# Nanobody variants against arsenate reductase

The starting design is a nanobody (VHH) modelled against arsenate reductase from Pseudomonadota.

Target sequence: MNPSSSTSSPRVTIYHNARCSNSRGALAILREQGIEPEIVDYIAQPLDVSQLKALIGLLRVPVRDVMRSKEAVFQELGLDAAGVSDSQLIEAIAQHPILLNRPIVVTGERALLCRPPELVRNLLEN

Starting binder sequence: QLQLVESGGGLVQAGGSLRLSCTASGFTNTWGWFRQGPGKEREFVASIRWLPRRTYYADSVKGRFTISRDNAKNTLYLQMNSLKSEDTAVYYCATYKLVGFGLSPEEGFDYWGKGTRVTVSS

Predicted complex (target, then binder):
Amino acid sequence: MNPSSSTSSPRVTIYHNARCSNSRGALAILREQGIEPEIVDYIAQPLDVSQLKALIGLLRVPVRDVMRSKEAVFQELGLDAAGVSDSQLIEAIAQHPILLNRPIVVTGERALLCRPPELVRNLLEN
Amino acid sequence: QLQLVESGGGLVQAGGSLRLSCTASGFTNTWGWFRQGPGKEREFVASIRWLPRRTYYADSVKGRFTISRDNAKNTLYLQMNSLKSEDTAVYYCATYKLVGFGLSPEEGFDYWGKGTRVTVSS
Repeated sequence: MNPSSSTSSPRVTIYHNARCSNSRGALAILREQGIEPEIVDYIAQPLDVSQLKALIGLLRVPVRDVMRSKEAVFQELGLDAAGVSDSQLIEAIAQHPILLNRPIVVTGERALLCRPPELVRNLLEN
Repeated sequence: QLQLVESGGGLVQAGGSLRLSCTASGFTNTWGWFRQGPGKEREFVASIRWLPRRTYYADSVKGRFTISRDNAKNTLYLQMNSLKSEDTAVYYCATYKLVGFGLSPEEGFDYWGKGTRVTVSS
């Protein structure tokens, strides 16, 4: 069951970290619903700035709400400081992909951070 | 609601080229082209995704057609080269979003343009 070059593309993408229980949970829910998403290990295949801007636009939340402030690099870069812009936050994520929270599930015109994993069901509704 | 408008169709001689455009009313992650030839069922031609960056082509058009997008203009393109008579069809720009459960073929694509006609003459 592969999204090949001769068939239609997958309808759903999941930005995923296999070591994360929420990522595994969201993927499991998608599969239970008969959906095989394209799985992206965003640590190994980071999003660049232009992709992050598109993703944030689909999420429709502040950039900080989809960042992992508990990561040491977040503190090391001073990302909590007053005056840090959205552009600076996005650049930090591009340089340090672990800063992006997961899992993020993307459809044609929506994206959702699925923490807890059950939130993915909201994305599957019209 | 996302709206899609195709343009660029027309009459072209075999071996020629044509570029189709589709303008969307907003950003969409995955969109592409389908076509329906005379007496045939609608078939997939090409699609492009931004998150992650992927392109897909039907075997019948690989090497001859190139899909691209300009996100600043919300515009999708299909560059069609080395056109053949079997490429004659109405070409549709389409996108999909996930709607409900049971992803049947009828539920795969939610937004379609009206189509643009391409006729390849010998």

Residues are numbered sequentially along each chain, without an antibody scheme. All structures and outcomes here are computed predictions, plausible but not confirmed by measurement.

Binder residues 49–54 lie across target strand residues T13, Y15, E38 and V40 and the helix carrying S50, Q51, A54 and L55. Binder F27 rests on the same helix. Binder N29 and K97 meet the target's G108–E109 loop, while binder Y96, L103 and E107 gather around target R11. Each trial mutates the template, meaning the best design so far.

## Trial 1: R to G at position 53

With R to G at position 53, the binder is predicted to bind much more weakly. R53 forms a salt bridge with target D48, hydrogen-bonds to S50 and rests against Q51. Glycine has no side chain to do any of this, which probably explains why the variant cannot be placed reliably.

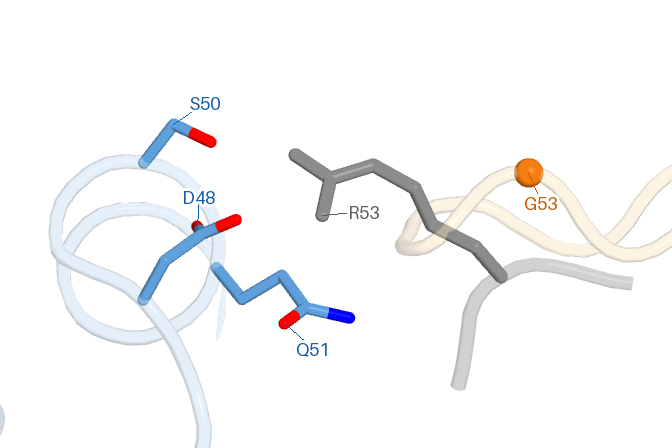
R to G at position 53 on the template's pose, with the old residue gray, the new one orange and target D48, S50 and Q51 blue. Throughout, dashed lines are the polar contacts of just the one model drawn; only those that persist from model to model count as bonds in the text.

## Trial 2: G to V at position 100

G to V at position 100 is expected to leave affinity about unchanged. G100 has no consistent partner, and valine only grazes target L124 and N126. Binder R49 and L103 lose their packing against target P10 and R11, respectively, with no evident net cost. The template keeps glycine.

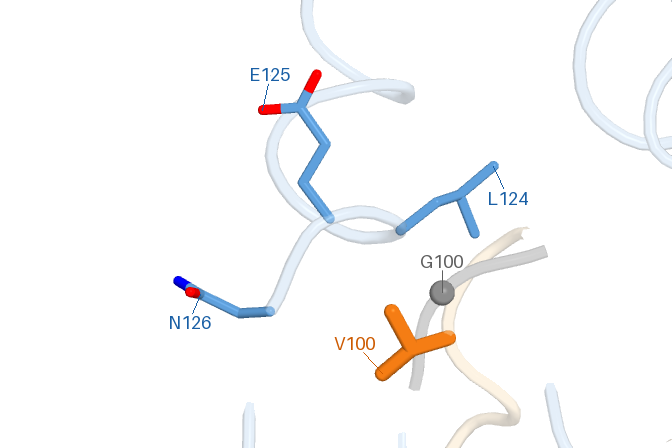
G to V at position 100, with target L124, E125 and N126.

## Trial 3: L to I at position 103

The mutation L to I at position 103 is computed to be roughly neutral. Both isomers lie against target R11, suggesting that this contact tolerates either branching pattern. Leucine stays.

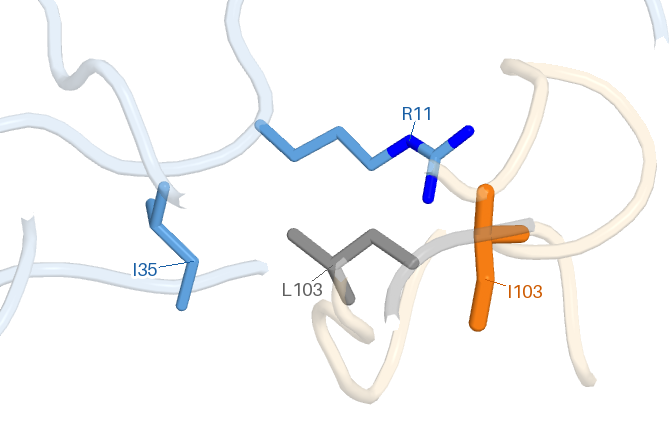
L to I at position 103, with target R11 and I35.

## Trial 4: K to D at position 97, L to Y at position 103

Together, K to D at position 97 and L to Y at position 103 are predicted to impair binding severely. In the template, K97 touches target E109 and L103 touches target R11; the variant has no dependable placement. Aspartate may repel E109, or tyrosine may crowd R11, but their effects cannot be separated.

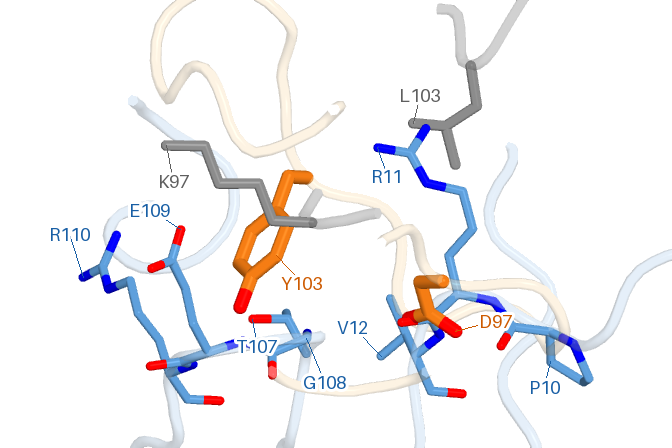
K to D at position 97 and L to Y at position 103 on the template's pose, with target P10–V12 and T107–R110.

## Trial 5: R to L at position 49

R to L at position 49 is expected to reduce affinity sharply. R49 hydrogen-bonds to target S9 and the P10 backbone, leans on P10 and pairs with the charge of E38. Leucine's side chain offers neither charge nor hydrogen-bond donors, a likely reason that no clear binding mode emerges.

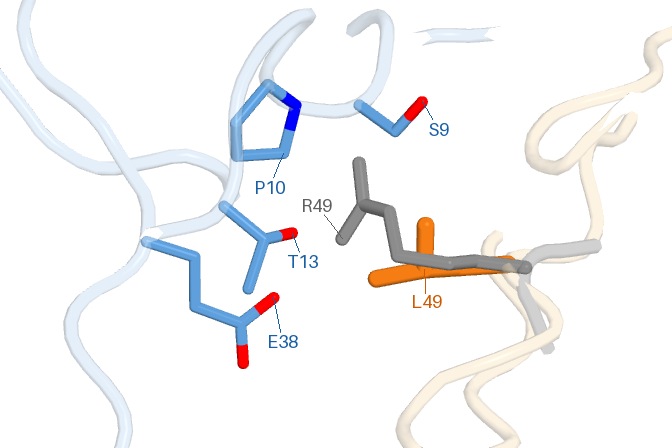
R to L at position 49 on the template's pose, with target S9, P10, T13 and E38.

## Trial 6: R to E at position 49, L to F at position 98

Combining R to E at position 49 with L to F at position 98 is computed to be highly unfavorable. The binder's placement becomes uncertain. L98 only skims target R11 and N126, whereas glutamate at 49 would face target E38 with a like charge. Given trial 5, losing R49 could suffice, though phenylalanine may contribute.

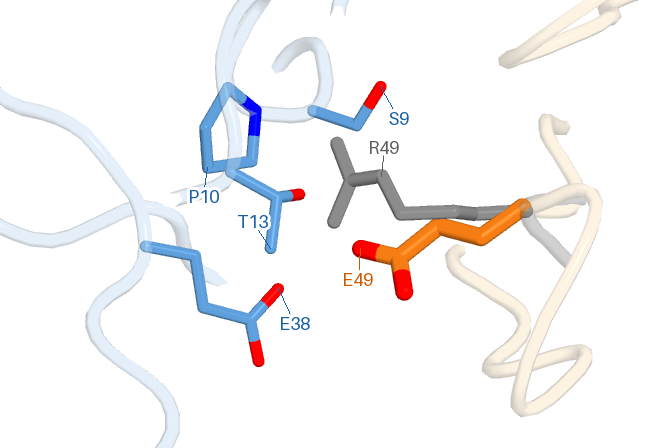
R to E at position 49 on the template's pose, with target S9, P10, T13 and E38.

## Trial 7: R to H at position 54

R to H at position 54 is predicted to diminish binding greatly. R54 lies against target E38 and gives it another salt bridge. Histidine is shorter and mostly neutral, so it probably cannot sustain that pairing, and the variant docks without a trustworthy orientation.

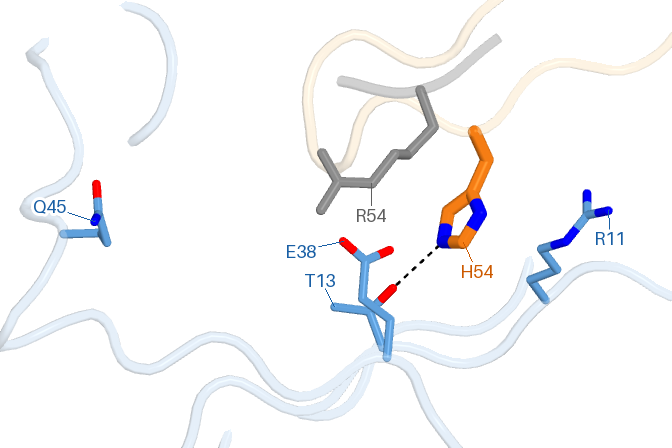
R to H at position 54, with target R11, T13, E38 and Q45.

## Trial 8: W to F at position 50

With W to F at position 50, the binder is predicted to bind much more tightly. Phenylalanine keeps tryptophan's packing and backbone hydrogen bond with target Q51 and adds contact with target S50 and A54. The smaller ring seems to fit the helix better, although binder R49 and L51 stop packing against target P10 and Y15, respectively. This variant replaces the starting design as the template.

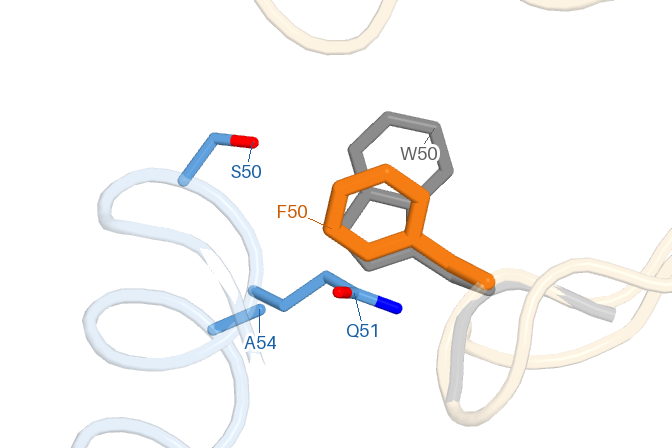
W to F at position 50, with target S50, Q51 and A54.

## Trial 9: L to S at position 51, L to Y at position 98

L to S at position 51 plus L to Y at position 98 is expected to reduce affinity drastically. In the template, L51 nestles against target Q51, A54 and L55, and its backbone hydrogen-bonds to T13; L98 just brushes target N126. The variant docks differently, with S51 at target L112 and L113 and Y98 on target G57. Losing a hydrophobic anchor may be responsible, but neither mutation is isolated.

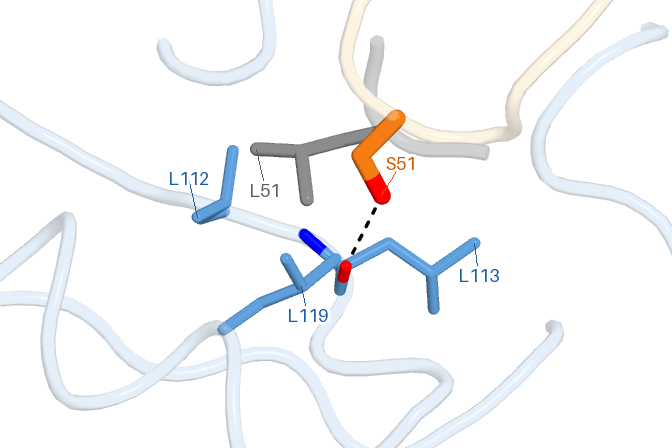
L to S at position 51, with the template laid onto the new pose beside target L112, L113 and L119.

## Trial 10: L to W at position 51

L to W at position 51 is computed to be strongly unfavorable. No convincing pose is found. Tryptophan is hydrophobic too, but is probably too bulky for leucine's place against target Q51, A54 and L55.

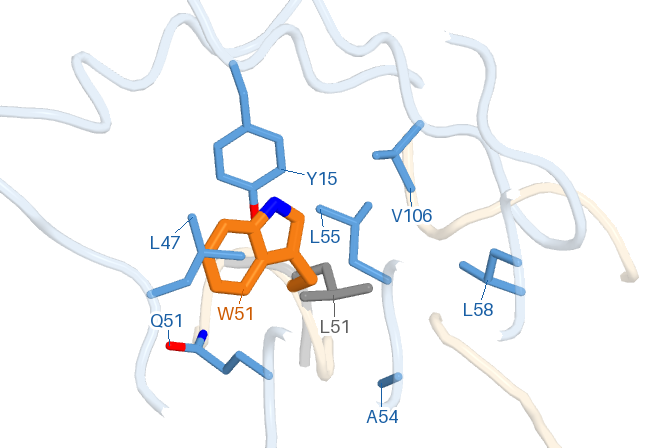
L to W at position 51 on the template's pose, with target residues including Y15, Q51, A54 and L55.

## Trial 11: V to L at position 99

Predicted binding hardly changes with V to L at position 99. Valine contacts target T107, while leucine contacts L124 instead, apparently an even trade. The template retains valine.

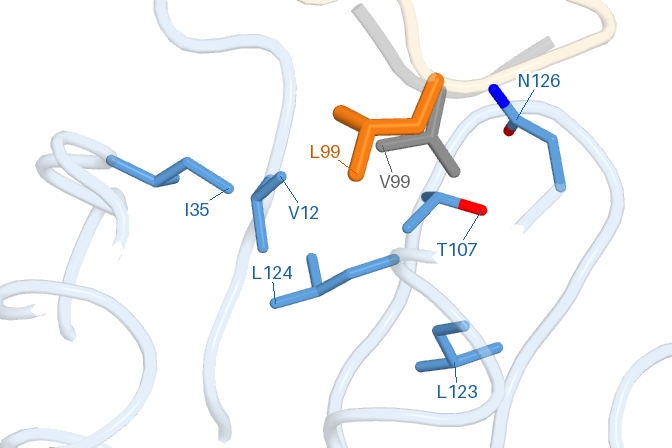
V to L at position 99, with target residues including T107, L123 and L124.

## Trial 12: S to G at position 47, R to Q at position 54

The pairing of S to G at position 47 and R to Q at position 54 is predicted to impair binding. Glycine gives up a marginal contact with target S9. Glutamine still lies against target E38, but a hydrogen bond replaces the salt bridge. As in trial 7, charge at 54 appears to matter, although glycine's share is unknown.

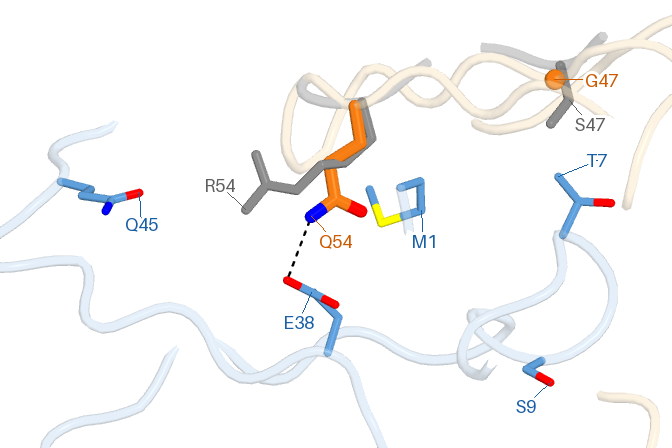
S to G at position 47 and R to Q at position 54, with target M1, T7, S9, E38 and Q45.

## Trial 13: P to Q at position 52

A binder carrying P to Q at position 52 is predicted to bind far more weakly. P52 sits on target strand residues T13, E38 and V40, and its ring may also brace the binder loop. Flexible, polar glutamine likely serves neither role, and the variant's pose is unresolved.

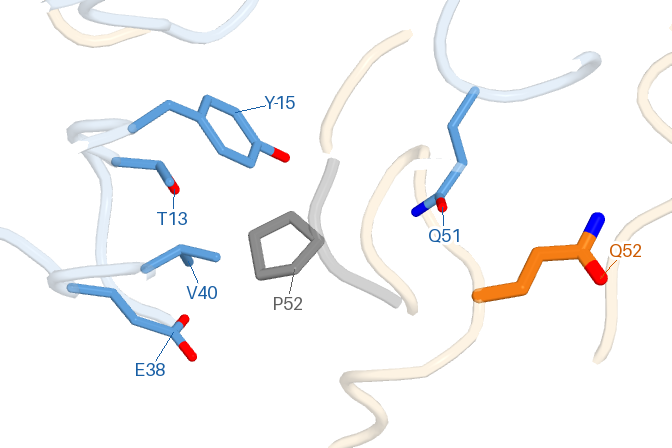
P to Q at position 52 on the template's pose, with target T13, Y15, E38, V40 and Q51.

## Trial 14: F to R at position 101

F to R at position 101 is predicted to boost binding. In the template, F101 rests on target I35, whereas arginine only brushes target L124, so the local contacts do not explain the gain. Elsewhere, binder R49 and L51 regain their packing against target P10 and Y15, which may help. R101 joins F50 in the template.

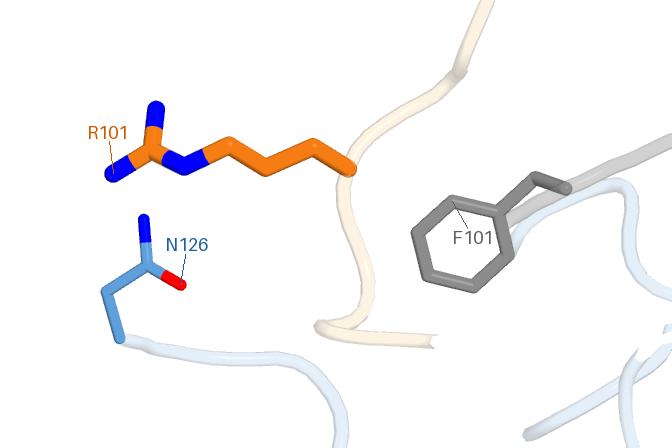
F to R at position 101, with the previous template laid onto the new pose beside target N126.

## Trial 15: L to G at position 98, F to Y at position 109

L to G at position 98 together with F to Y at position 109 is expected to enhance affinity. L98 lies against target V12 and T107 in the template, while glycine scarcely reaches T107 and G108. Binder Y109 grazes target R11, where F109 has no regular contact.

The pose shifts: binder Y96 gains packing against target G108, and R101 against target I35. Binder N29 loses its hold on G108, and R49 its packing against P10. Removing leucine's bulk may let the loop settle differently, but the credit belongs to the pair, and both enter the template.

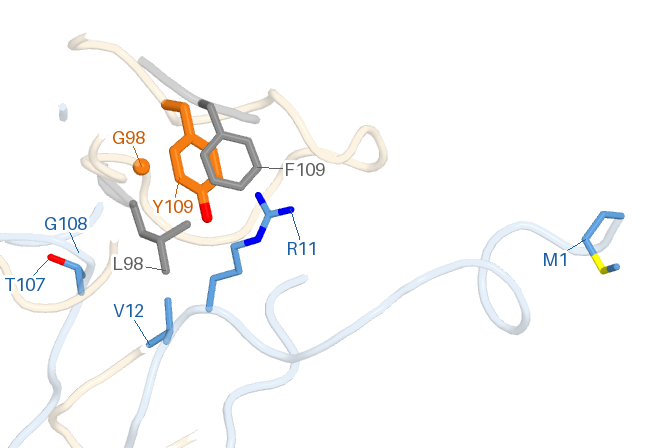
L to G at position 98 and F to Y at position 109, with target M1, R11, V12, T107 and G108.

## Trial 16: G to Y at position 98, V to E at position 99

G to Y at position 98 with V to E at position 99 is predicted to diminish binding steeply. Unlike glycine, tyrosine packs against target R11, V12, I35 and T107. However, position 99 trades contact with target L124 for a negative charge near target E109, and binder R101 lets go of target Q33 and I35. Repulsion, displacement of the loop or both may outweigh the added packing.

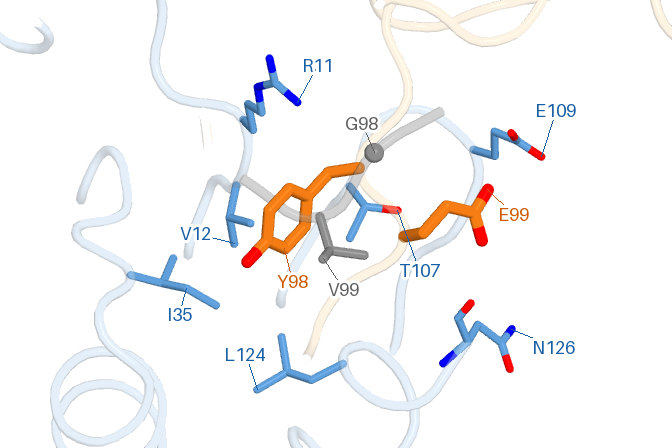
G to Y at position 98 and V to E at position 99, with the template laid onto the new pose beside target residues including V12, I35, E109 and L124.

## Trial 17: P to Q at position 52

On the updated template, P to Q at position 52 is again computed to be very unfavorable. Proline still covers target T13, E38 and V40, and the glutamine variant has no reliable pose. The intervening mutations apparently do not relieve the need for proline.

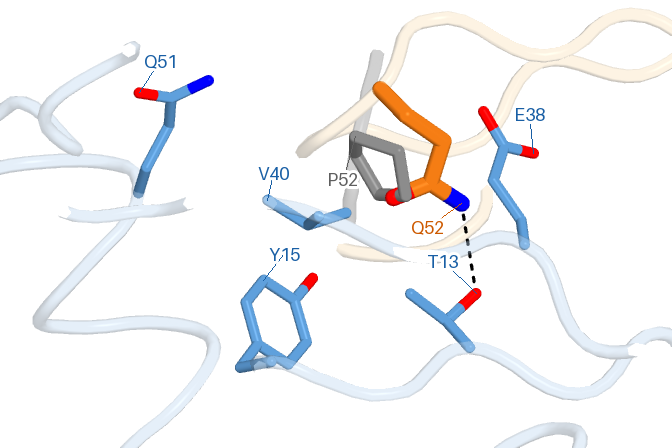
P to Q at position 52, with target T13, Y15, E38, V40 and Q51.

## Trial 18: R to E at position 49, R to G at position 53

R to E at position 49 combined with R to G at position 53 is expected to reduce affinity greatly. The salt bridges to target E38 and D48 vanish: E49 merely skims target R11 and T13, and G53 has no lasting contact. The binder shifts, and F50 and L51 lose their backbone hydrogen bonds to target Q51 and T13. New contacts from binder N29 to target L58 and G108 evidently do not compensate.

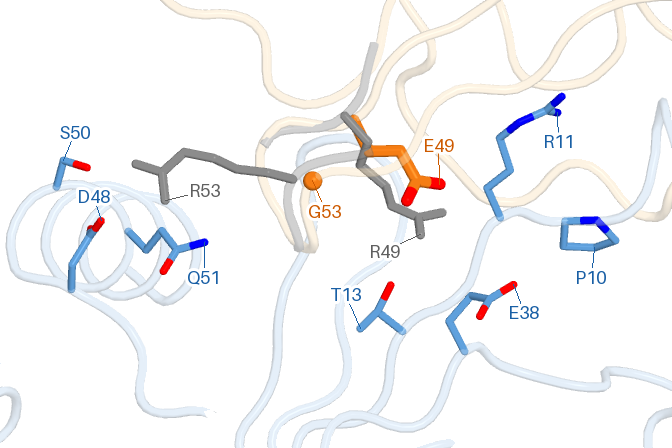
R to E at position 49 and R to G at position 53, with target residues including T13, E38, D48 and Q51.

## The best design and what the target favors

The design from trial 15 ranks highest and is predicted to bind much more tightly than the start. It carries W to F at position 50, L to G at position 98, F to R at position 101 and F to Y at position 109.

Final binder sequence: QLQLVESGGGLVQAGGSLRLSCTASGFTNTWGWFRQGPGKEREFVASIRFLPRRTYYADSVKGRFTISRDNAKNTLYLQMNSLKSEDTAVYYCATYKGVGRGLSPEEGYDYWGKGTRVTVSS

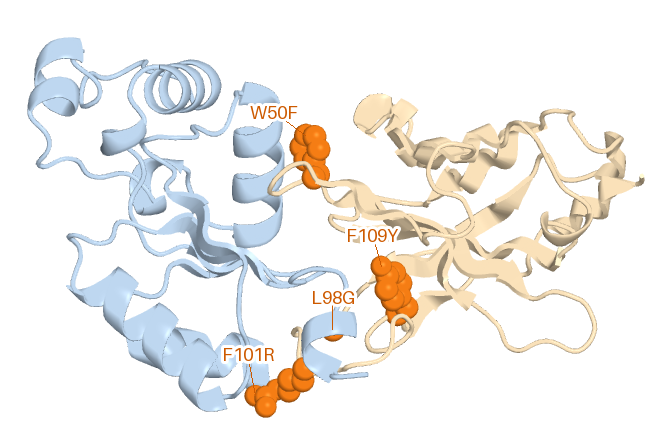
The final complex, with the target pale blue, the binder pale orange and side chains that differ from the start as orange spheres.

The predictions favor an interface carried by binder positions 49–54. Arginines at 49 and 54 pair with target E38, and arginine at 53 with target D48. Between them, nonpolar shape appears to matter: phenylalanine at 50 and leucine at 51 fit the target helix, and proline at 52 fits the strands.

The binder's 96–109 segment is more accommodating. Modest nonpolar swaps at 99, 100 and 103 are computed to be neutral. Glycine at 98 with tyrosine at 109 is favored, as is arginine at 101, which in the final model hydrogen-bonds to target Q33 and rests on I35.

The predictions argue against replacing the arginines at 49, 53 and 54, placing tryptophan at 50 or 51, or putting glutamine at 52. On the weaker evidence of paired mutations, they also disfavor serine at 51, aromatic rings at 98, and acidic side chains at 97 or 99 near target E109.